# A nanobody against a Rhizobacter DUF2845 domain-containing protein

Target sequence: MRAPRGALLGAAALALAGTGALATAPADGHYDGTLCVTVAAAPASCGAAEVGLSADSLARVRVSDITFQLWLYPSRVSVVVMHGNMQIHEFESAYAWQGPSLQFADVAKNTRYEVRLGERKP

Starting nanobody sequence: EVQLVESGGGLVQTGGSLRLSCTASGSISSFDLIGWYRQVPGTQYELVAGITGSGRIDYEDSVKGRFTISRDNAKNTLYLQMNSLKPEDTGMYYCAGFWLRYLEYSWGQGTQVTVSS

Computed backbone of the complex, before any changes:
Amino acid sequence: MRAPRGALLGAAALALAGTGALATAPADGHYDGTLCVTVAAAPASCGAAEVGLSADSLARVRVSDITFQLWLYPSRVSVVVMHGNMQIHEFESAYAWQGPSLQFADVAKNTRYEVRLGERKP
Amino acid sequence: EVQLVESGGGLVQTGGSLRLSCTASGSISSFDLIGWYRQVPGTQYELVAGITGSGRIDYEDSVKGRFTISRDNAKNTLYLQMNSLKPEDTGMYYCAGFWLRYLEYSWGQGTQVTVSS
């Protein structure tokens, strides 16, 4: 797995993890969490989320009937946004884990996303 | 903020047609998804027909070929043409739009569609 390193990514677009003694990805399973969306310099909009982390590098983040499907490759994430079974958006991004926080961006729309994991569910 | 107001519901016989309209107080092109939802008794809302921000259109399987969604951006109006109506199409129909940037829906008040046998 290759984490982003050393590149001076647009700091406003993505927080790059440090050395990443690989912030070990959280354990697979289901979590309560929060999704926050920030457009440009506007305040973040946040909502309660359910987060599933599965073994094959897929994270699913559900806010109401919207699901972000995150395919976490070594250095980038492919993001598909679903409403039910209908794809409403897609993009690719660099990403970083900072503890229980997963950060990525839709640079074309000047939009940053943060998924904050809370308690792991049974 | 965009307010949505539906009209065009009513009582119609099986095989009949209705056209629903949804007039917005602002630009409907700002939504990442705008569409028509109906409430199935005892369940949550289901998307009947929708248009994405990129212009993709999709329909629930049971209405495909009978319903047509369209929009007039100049009039900020969304339409649903419903043909070949069946009793199982009976329900409250809502116009709703979703913004990814706010993680938020805007909902209309709903319009009743009743299809008699």

The site on this DUF2845 domain-containing protein from Rhizobacter sp. lay mostly on strands and was largely hydrophobic, with the charged loop residues D65 and K109 alongside. The nanobody's CDR3 covered target L35, V37, V39, I66, F68 and V81, while CDR1 and CDR2 met target M86 and I88. Binder framework residues Y37 and L47 rested against target H83.

All structures and binding outcomes here were predicted by computer, and none was measured. Residues are numbered sequentially along each chain, without an antibody numbering scheme. Each mutant was built on the current lead, initially the starting nanobody, and compared with it.

## CDR3 near target D65 and V39

Changing Y to R at position 105 left predicted binding about the same, and the starting design remained the lead. The CDR3 tyrosine had lain against target D65 and H83 and hydrogen-bonded to both. Arginine replaced these contacts with a salt bridge to D65, apparently an even exchange.

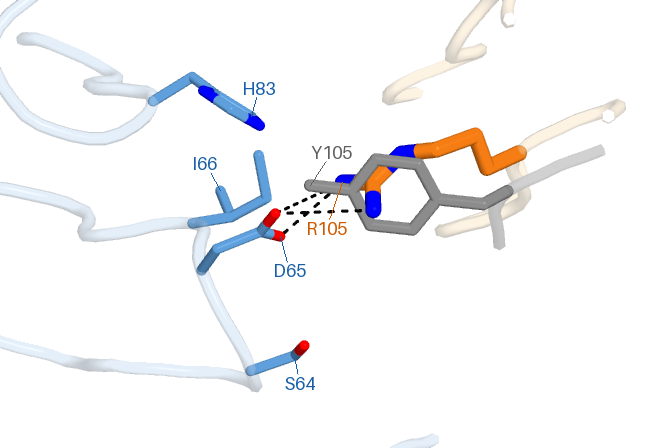
Y to R at binder position 105 beside target D65, I66 and H83, with the old side chain gray, the new one orange and target residues blue. Throughout, dashed lines are the polar contacts of just the one model drawn; the text counts only contacts that most of the models share.

R to G at position 101 brought a large predicted gain and became the current lead. The arginine had leaned on target V39, whereas glycine only grazed V37, V39 and S45. Binder R56 also lost its hydrogen bond to the target Q87 backbone, and binder Y105 its nonpolar contact with H83. Contacts alone do not explain the gain. A long, charged side chain may have fitted poorly beside the valines, or glycine may have let the loop settle more easily.

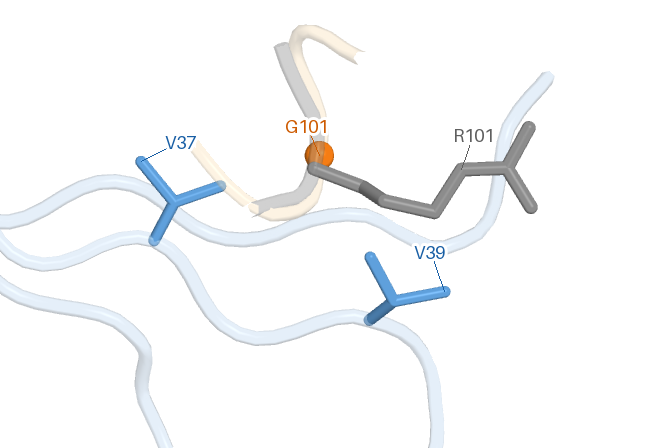
R to G at binder position 101, with target V37 and V39.

## CDR2 beside target M86 to I88

With T to L at position 52, predicted binding was sharply reduced. Leucine touched target M86 and I88 just as threonine had, but binder L47 came away from target H83. Although these neighbors are hydrophobic, the larger side chain may have lacked room and shifted the nanobody.

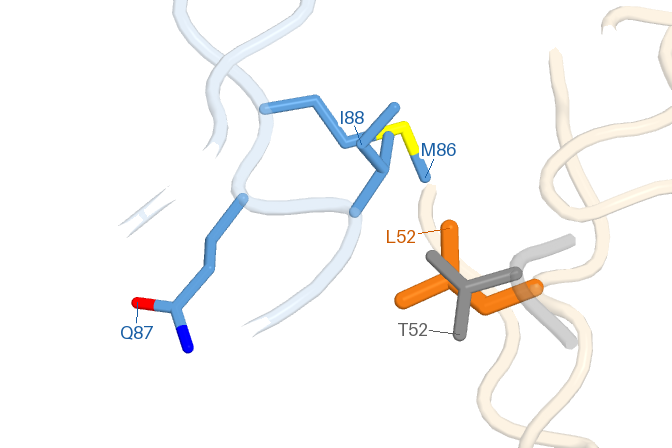
T to L at binder position 52, with target M86, Q87 and I88.

The R to N substitution at position 56 made little difference to predicted binding and was not kept. In the current lead, the arginine only brushed target M86 and Q87, and asparagine brushed M86 alone. Neither seemed to contribute much.

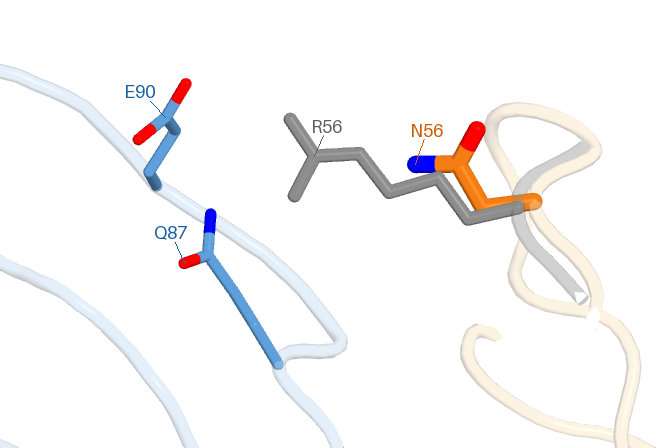
R to N at binder position 56, with target Q87 and E90.

## Around target H83 and the L35 patch

Y to K at position 105 also left predicted binding essentially unchanged. The tyrosine's hydrogen bonds to target D65 and H83 gave way to a salt bridge with D65 and close contact with H83, while binder L100 lost touch with target F68. As with arginine, a positive charge appeared to serve about as well as the hydroxyl, and the lead kept its tyrosine.

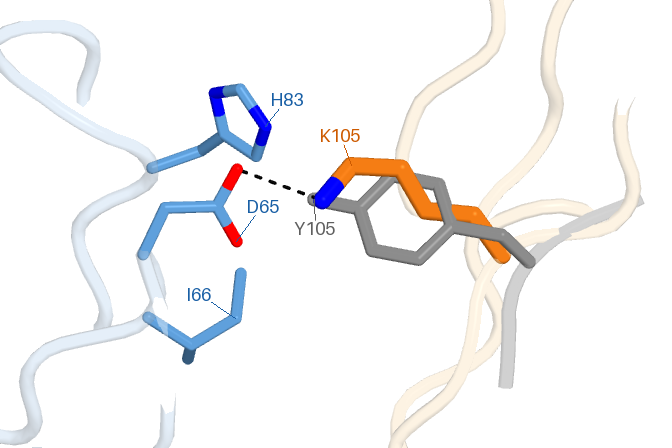
Y to K at binder position 105, with target D65, I66 and H83.

A large predicted loss followed L to W at position 103. This CDR3 leucine had nestled against target L35, V37 and C46. Tryptophan kept L35 but otherwise reached toward V63, I66 and F68, and binder Y37 and L47 both lost their hold on target H83. The bulky ring probably found its new contacts at the cost of displacing the framework.

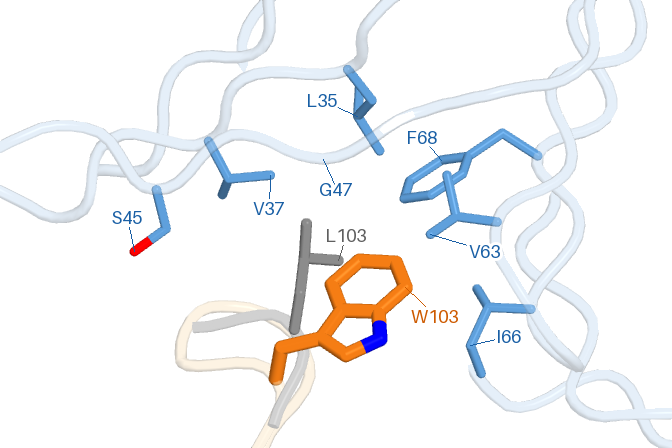
L to W at binder position 103, with target L35, V37, V63, I66 and F68.

The next mutant combined L to W at position 33 with G to Q at position 101, and predicted binding fell steeply. In CDR1, tryptophan retained the leucine's contacts with target H83, M86 and I88 and added a hydrogen bond to H83. Glutamine reached target V39 and hydrogen-bonded to T111 and the K109 backbone, but binder L47 parted from H83. Crowding may have outweighed the new bonds, though the loss cannot be assigned to either substitution.

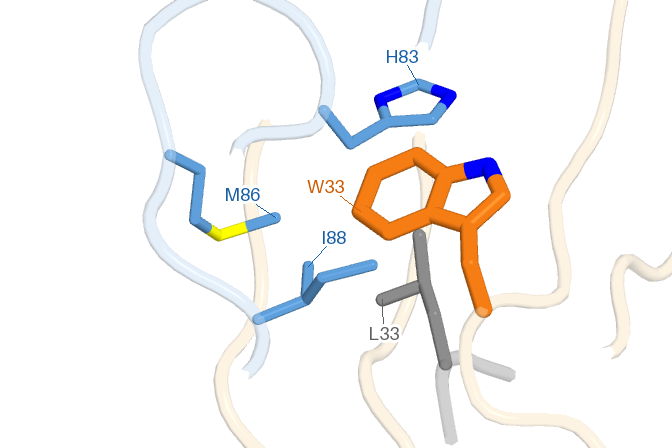
L to W at binder position 33, with target H83, M86 and I88.

## The CDR2 and CDR3 contact patches

T to Q at position 52 greatly reduced predicted binding. Threonine had sat against target M86 and I88, but the mutant could not be placed reliably on the target, so its contacts are unknown. Together with the leucine result, this suggested little room for a longer side chain, whether polar or nonpolar.

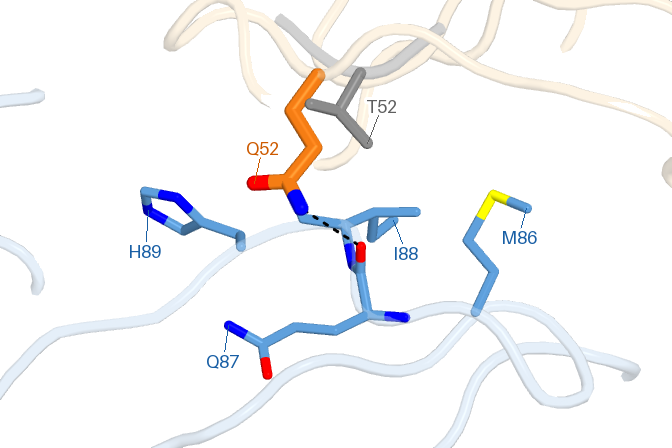
T to Q at binder position 52, with target M86, Q87, I88 and H89.

Predicted binding was reduced by L to I at position 103. Isoleucine still met target L35 and V37 but missed C46, and the return of the hydrogen bond from binder R56 to the target Q87 backbone did not compensate. The two side chains are the same size, so shape probably mattered: isoleucine branches closer to the backbone and fills the space differently.

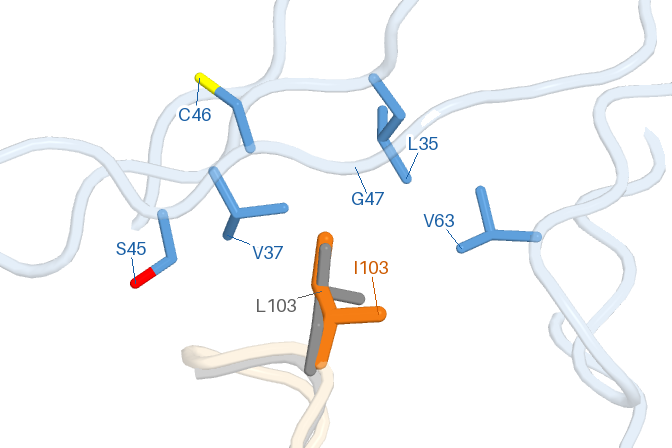
L to I at binder position 103, with target L35, V37 and C46.

G to Y at position 101 caused a large predicted loss. Glycine had lain just within reach of target V37, V39 and S45, while the tyrosine mutant yielded no trustworthy bound arrangement. Its contacts cannot be interpreted, but the result fitted the idea that this position dislikes bulk.

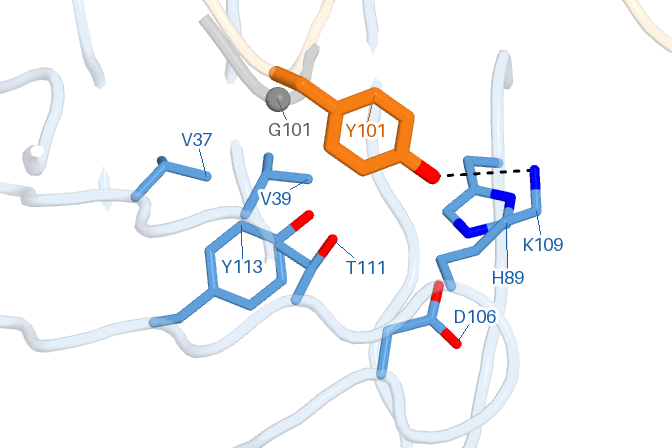
G to Y at binder position 101, with target V37, V39, K109, T111 and Y113.

Pairing T to L at position 52 with R to Y at position 56 left predicted binding far below that of the current lead. Leucine touched target I88 but not M86, and tyrosine made no lasting contact where arginine had skimmed M86 and Q87. Target M86 also exchanged binder L33 for binder L47 as a neighbor. The leucine had been very costly alone, so it could account for the loss, and tyrosine did not rescue it.

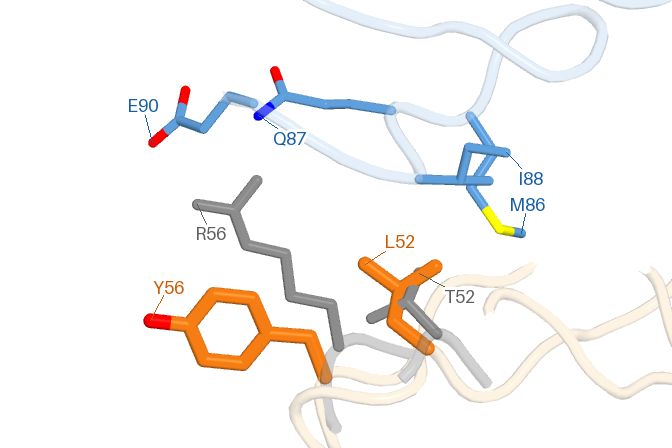
T to L at binder position 52 and R to Y at position 56, with target M86, Q87, I88 and E90.

## The tip of CDR3

G to S at position 101 gave no clear predicted gain or loss, so glycine stayed. Where glycine had made only glancing contacts, serine hydrogen-bonded to target T111. Binder L103 moved from target L35, V37 and C46 to I66 and F68, and binder R56 regained its bond to the Q87 backbone. Serine's tolerance suggested that small size mattered more here than glycine's special flexibility.

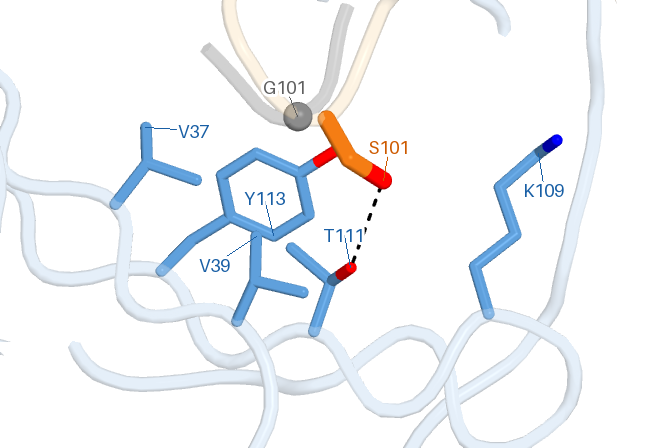
G to S at binder position 101, with target V37, V39, K109 and T111.

L to I at position 100 improved predicted binding, and this mutant took over as the current lead. Isoleucine kept the leucine's contacts with target F68, V81 and H89 and extended them to I88 and Y113. Binder L103 also reached F68. The same exchange had been unfavorable at position 103, but here branching near the backbone seemed to fill the hydrophobic and aromatic surroundings better.

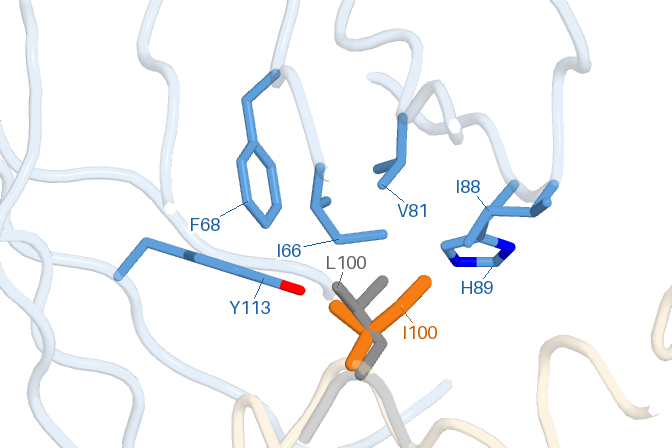
L to I at binder position 100, with target F68, V81, I88, H89 and Y113.

## CDR1 between target K109 and H83

Replacing D with I at position 32 produced a predicted loss. The aspartate's salt bridge to target K109 disappeared, and isoleucine settled against target I88 instead. Binder F98 and I100 both lost I88, and I100 also lost V81. The new side chain appeared to compete for a surface that CDR3 already covered, while giving up a useful charge pair.

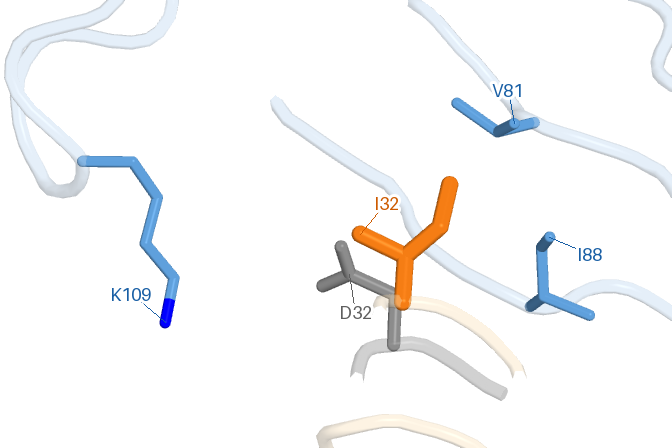
D to I at binder position 32, with target V81, I88 and K109.

Predicted binding dropped heavily with L to K at position 33. Lysine preserved the contacts with target H83, M86 and I88 and added a hydrogen bond to H83. Binder Y105 moved closer to that histidine, but binder L47 lost it. Burying a charge beside methionine and isoleucine probably cost more than the hydrogen bond returned.

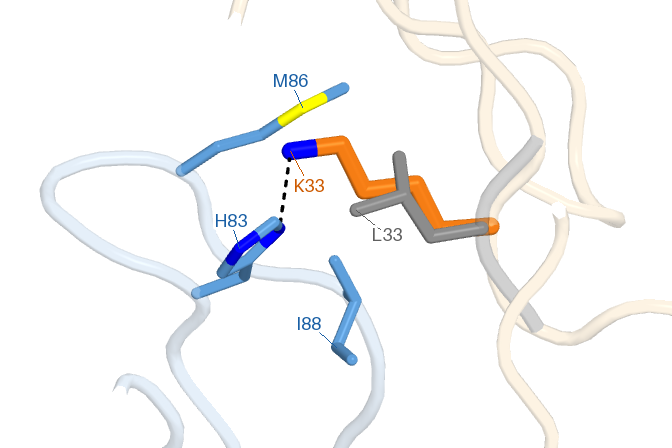
L to K at binder position 33, with target H83, M86 and I88.

## CDR2 and the base of CDR3

T to S at position 52 left predicted binding roughly level, and the current lead stood. Lacking threonine's methyl group, serine kept target I88 but not M86. Binder R56 came to rest against target Q87, and binder F98 lost I88. Shrinking this side chain was tolerated where lengthening it had not been.

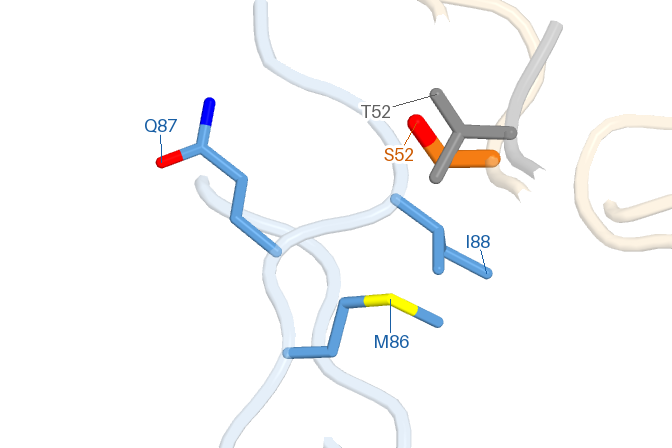
T to S at binder position 52, with target M86, Q87 and I88.

Combining T to S at position 52 with D to H at position 58 gave a predicted gain, and both substitutions entered the current lead. Serine again touched only target I88, while histidine lay against M86 as aspartate had. Since serine alone was neutral, histidine probably supplied the gain, though it was never tested without serine. The contacts do not show why, but a largely uncharged ring may suit methionine better than a carboxylate does.

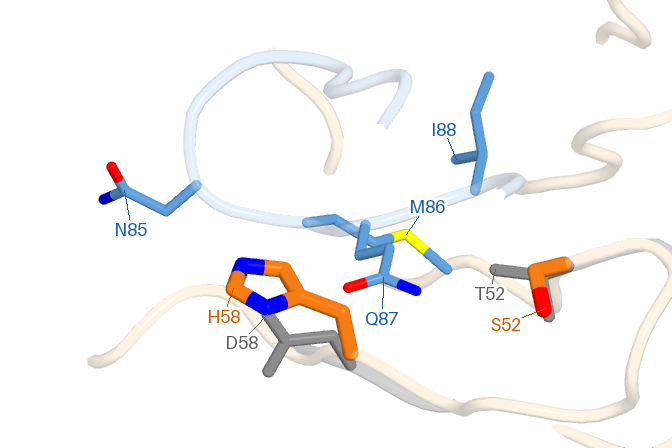
T to S at binder position 52 and D to H at position 58, with target N85, M86, Q87 and I88.

H to P at position 58 together with Y to H at position 105 resulted in a large predicted loss. Proline stayed in contact with target M86. The histidine at 105 kept a hydrogen bond to target H83 but lacked the tyrosine's contacts with D65, and H83 gained binder F98 while losing binder L47. Proline may have strained the CDR2 backbone, or the missing D65 contact may have mattered; the two effects were not separated.

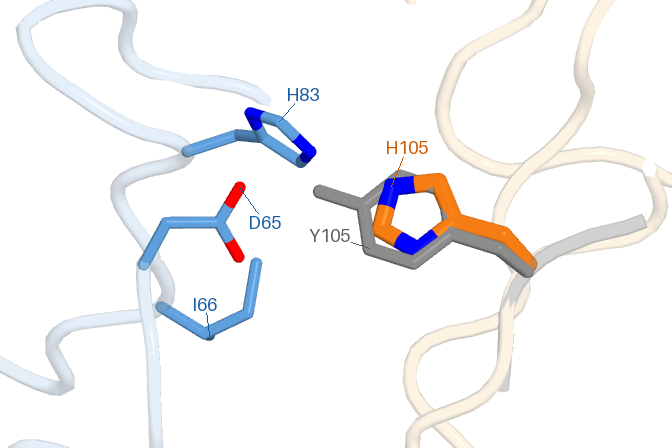
Y to H at binder position 105, with target D65, I66 and H83.

Y to D at position 105 reduced predicted binding. The tyrosine had engaged target D65 and H83, whereas aspartate held no stable contact with the target. Again, binder F98 moved onto H83 and binder L47 left it. A short, negative side chain was probably a poor partner for D65, which had accepted both arginine and lysine.

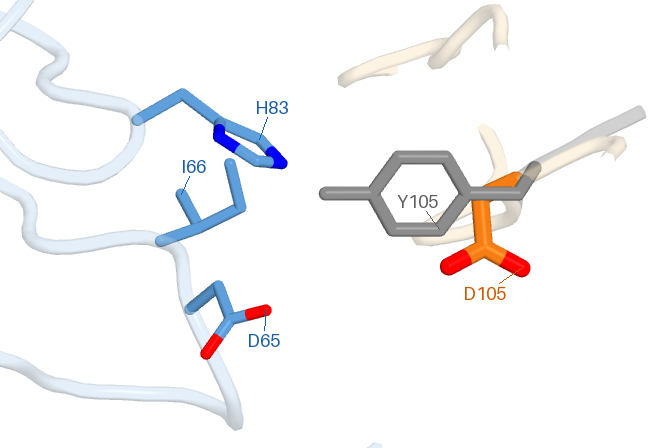
Y to D at binder position 105, with target D65, I66 and H83.

## The whole interface

The best design carried R to G at position 101, L to I at position 100, T to S at position 52 and D to H at position 58. Its predicted binding was greatly improved over the start, and its interface was modelled with confidence.

Final nanobody sequence: EVQLVESGGGLVQTGGSLRLSCTASGSISSFDLIGWYRQVPGTQYELVAGISGSGRIHYEDSVKGRFTISRDNAKNTLYLQMNSLKPEDTGMYYCAGFWIGYLEYSWGQGTQVTVSS

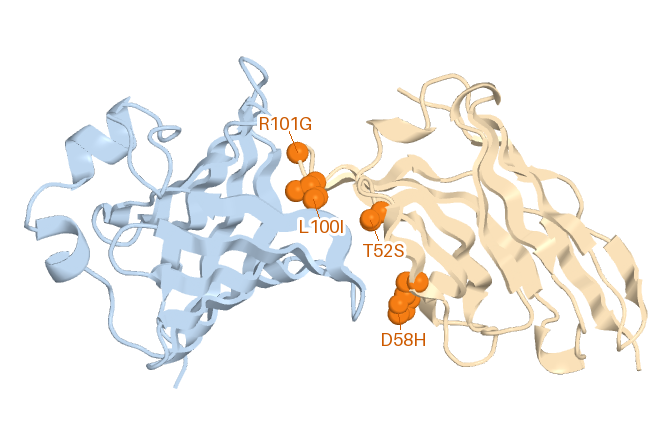
The final complex, with the target pale blue, the binder pale orange and side chains that differ from the start shown as orange spheres.

The predictions favored a closely fitted hydrophobic core. Binder I100 suited the pocket around target F68, V81 and Y113, L103 suited target L35, V37 and C46, and L33 suited target H83, M86 and I88. Binder F98 and Y102, never varied, covered target I66 and I88, and V39, respectively. Small residues were preferred at binder positions 101 (G or S) and 52 (S or T), with histidine at 58 alongside S52. At the edges, the predictions favored aspartate at 32 for target K109, and tyrosine or a positive side chain at 105 for target D65. Position 56 appeared to matter little.

The changes to avoid were bulk at binder positions 52, 101 and 103, isoleucine at 32 or 103, lysine at 33 and a negative charge at 105. Extra hydrogen bonds did not ensure a predicted gain, and every mutant in which binder L47 was seen to leave target H83 showed a predicted loss, so the predictions favored keeping that framework contact intact.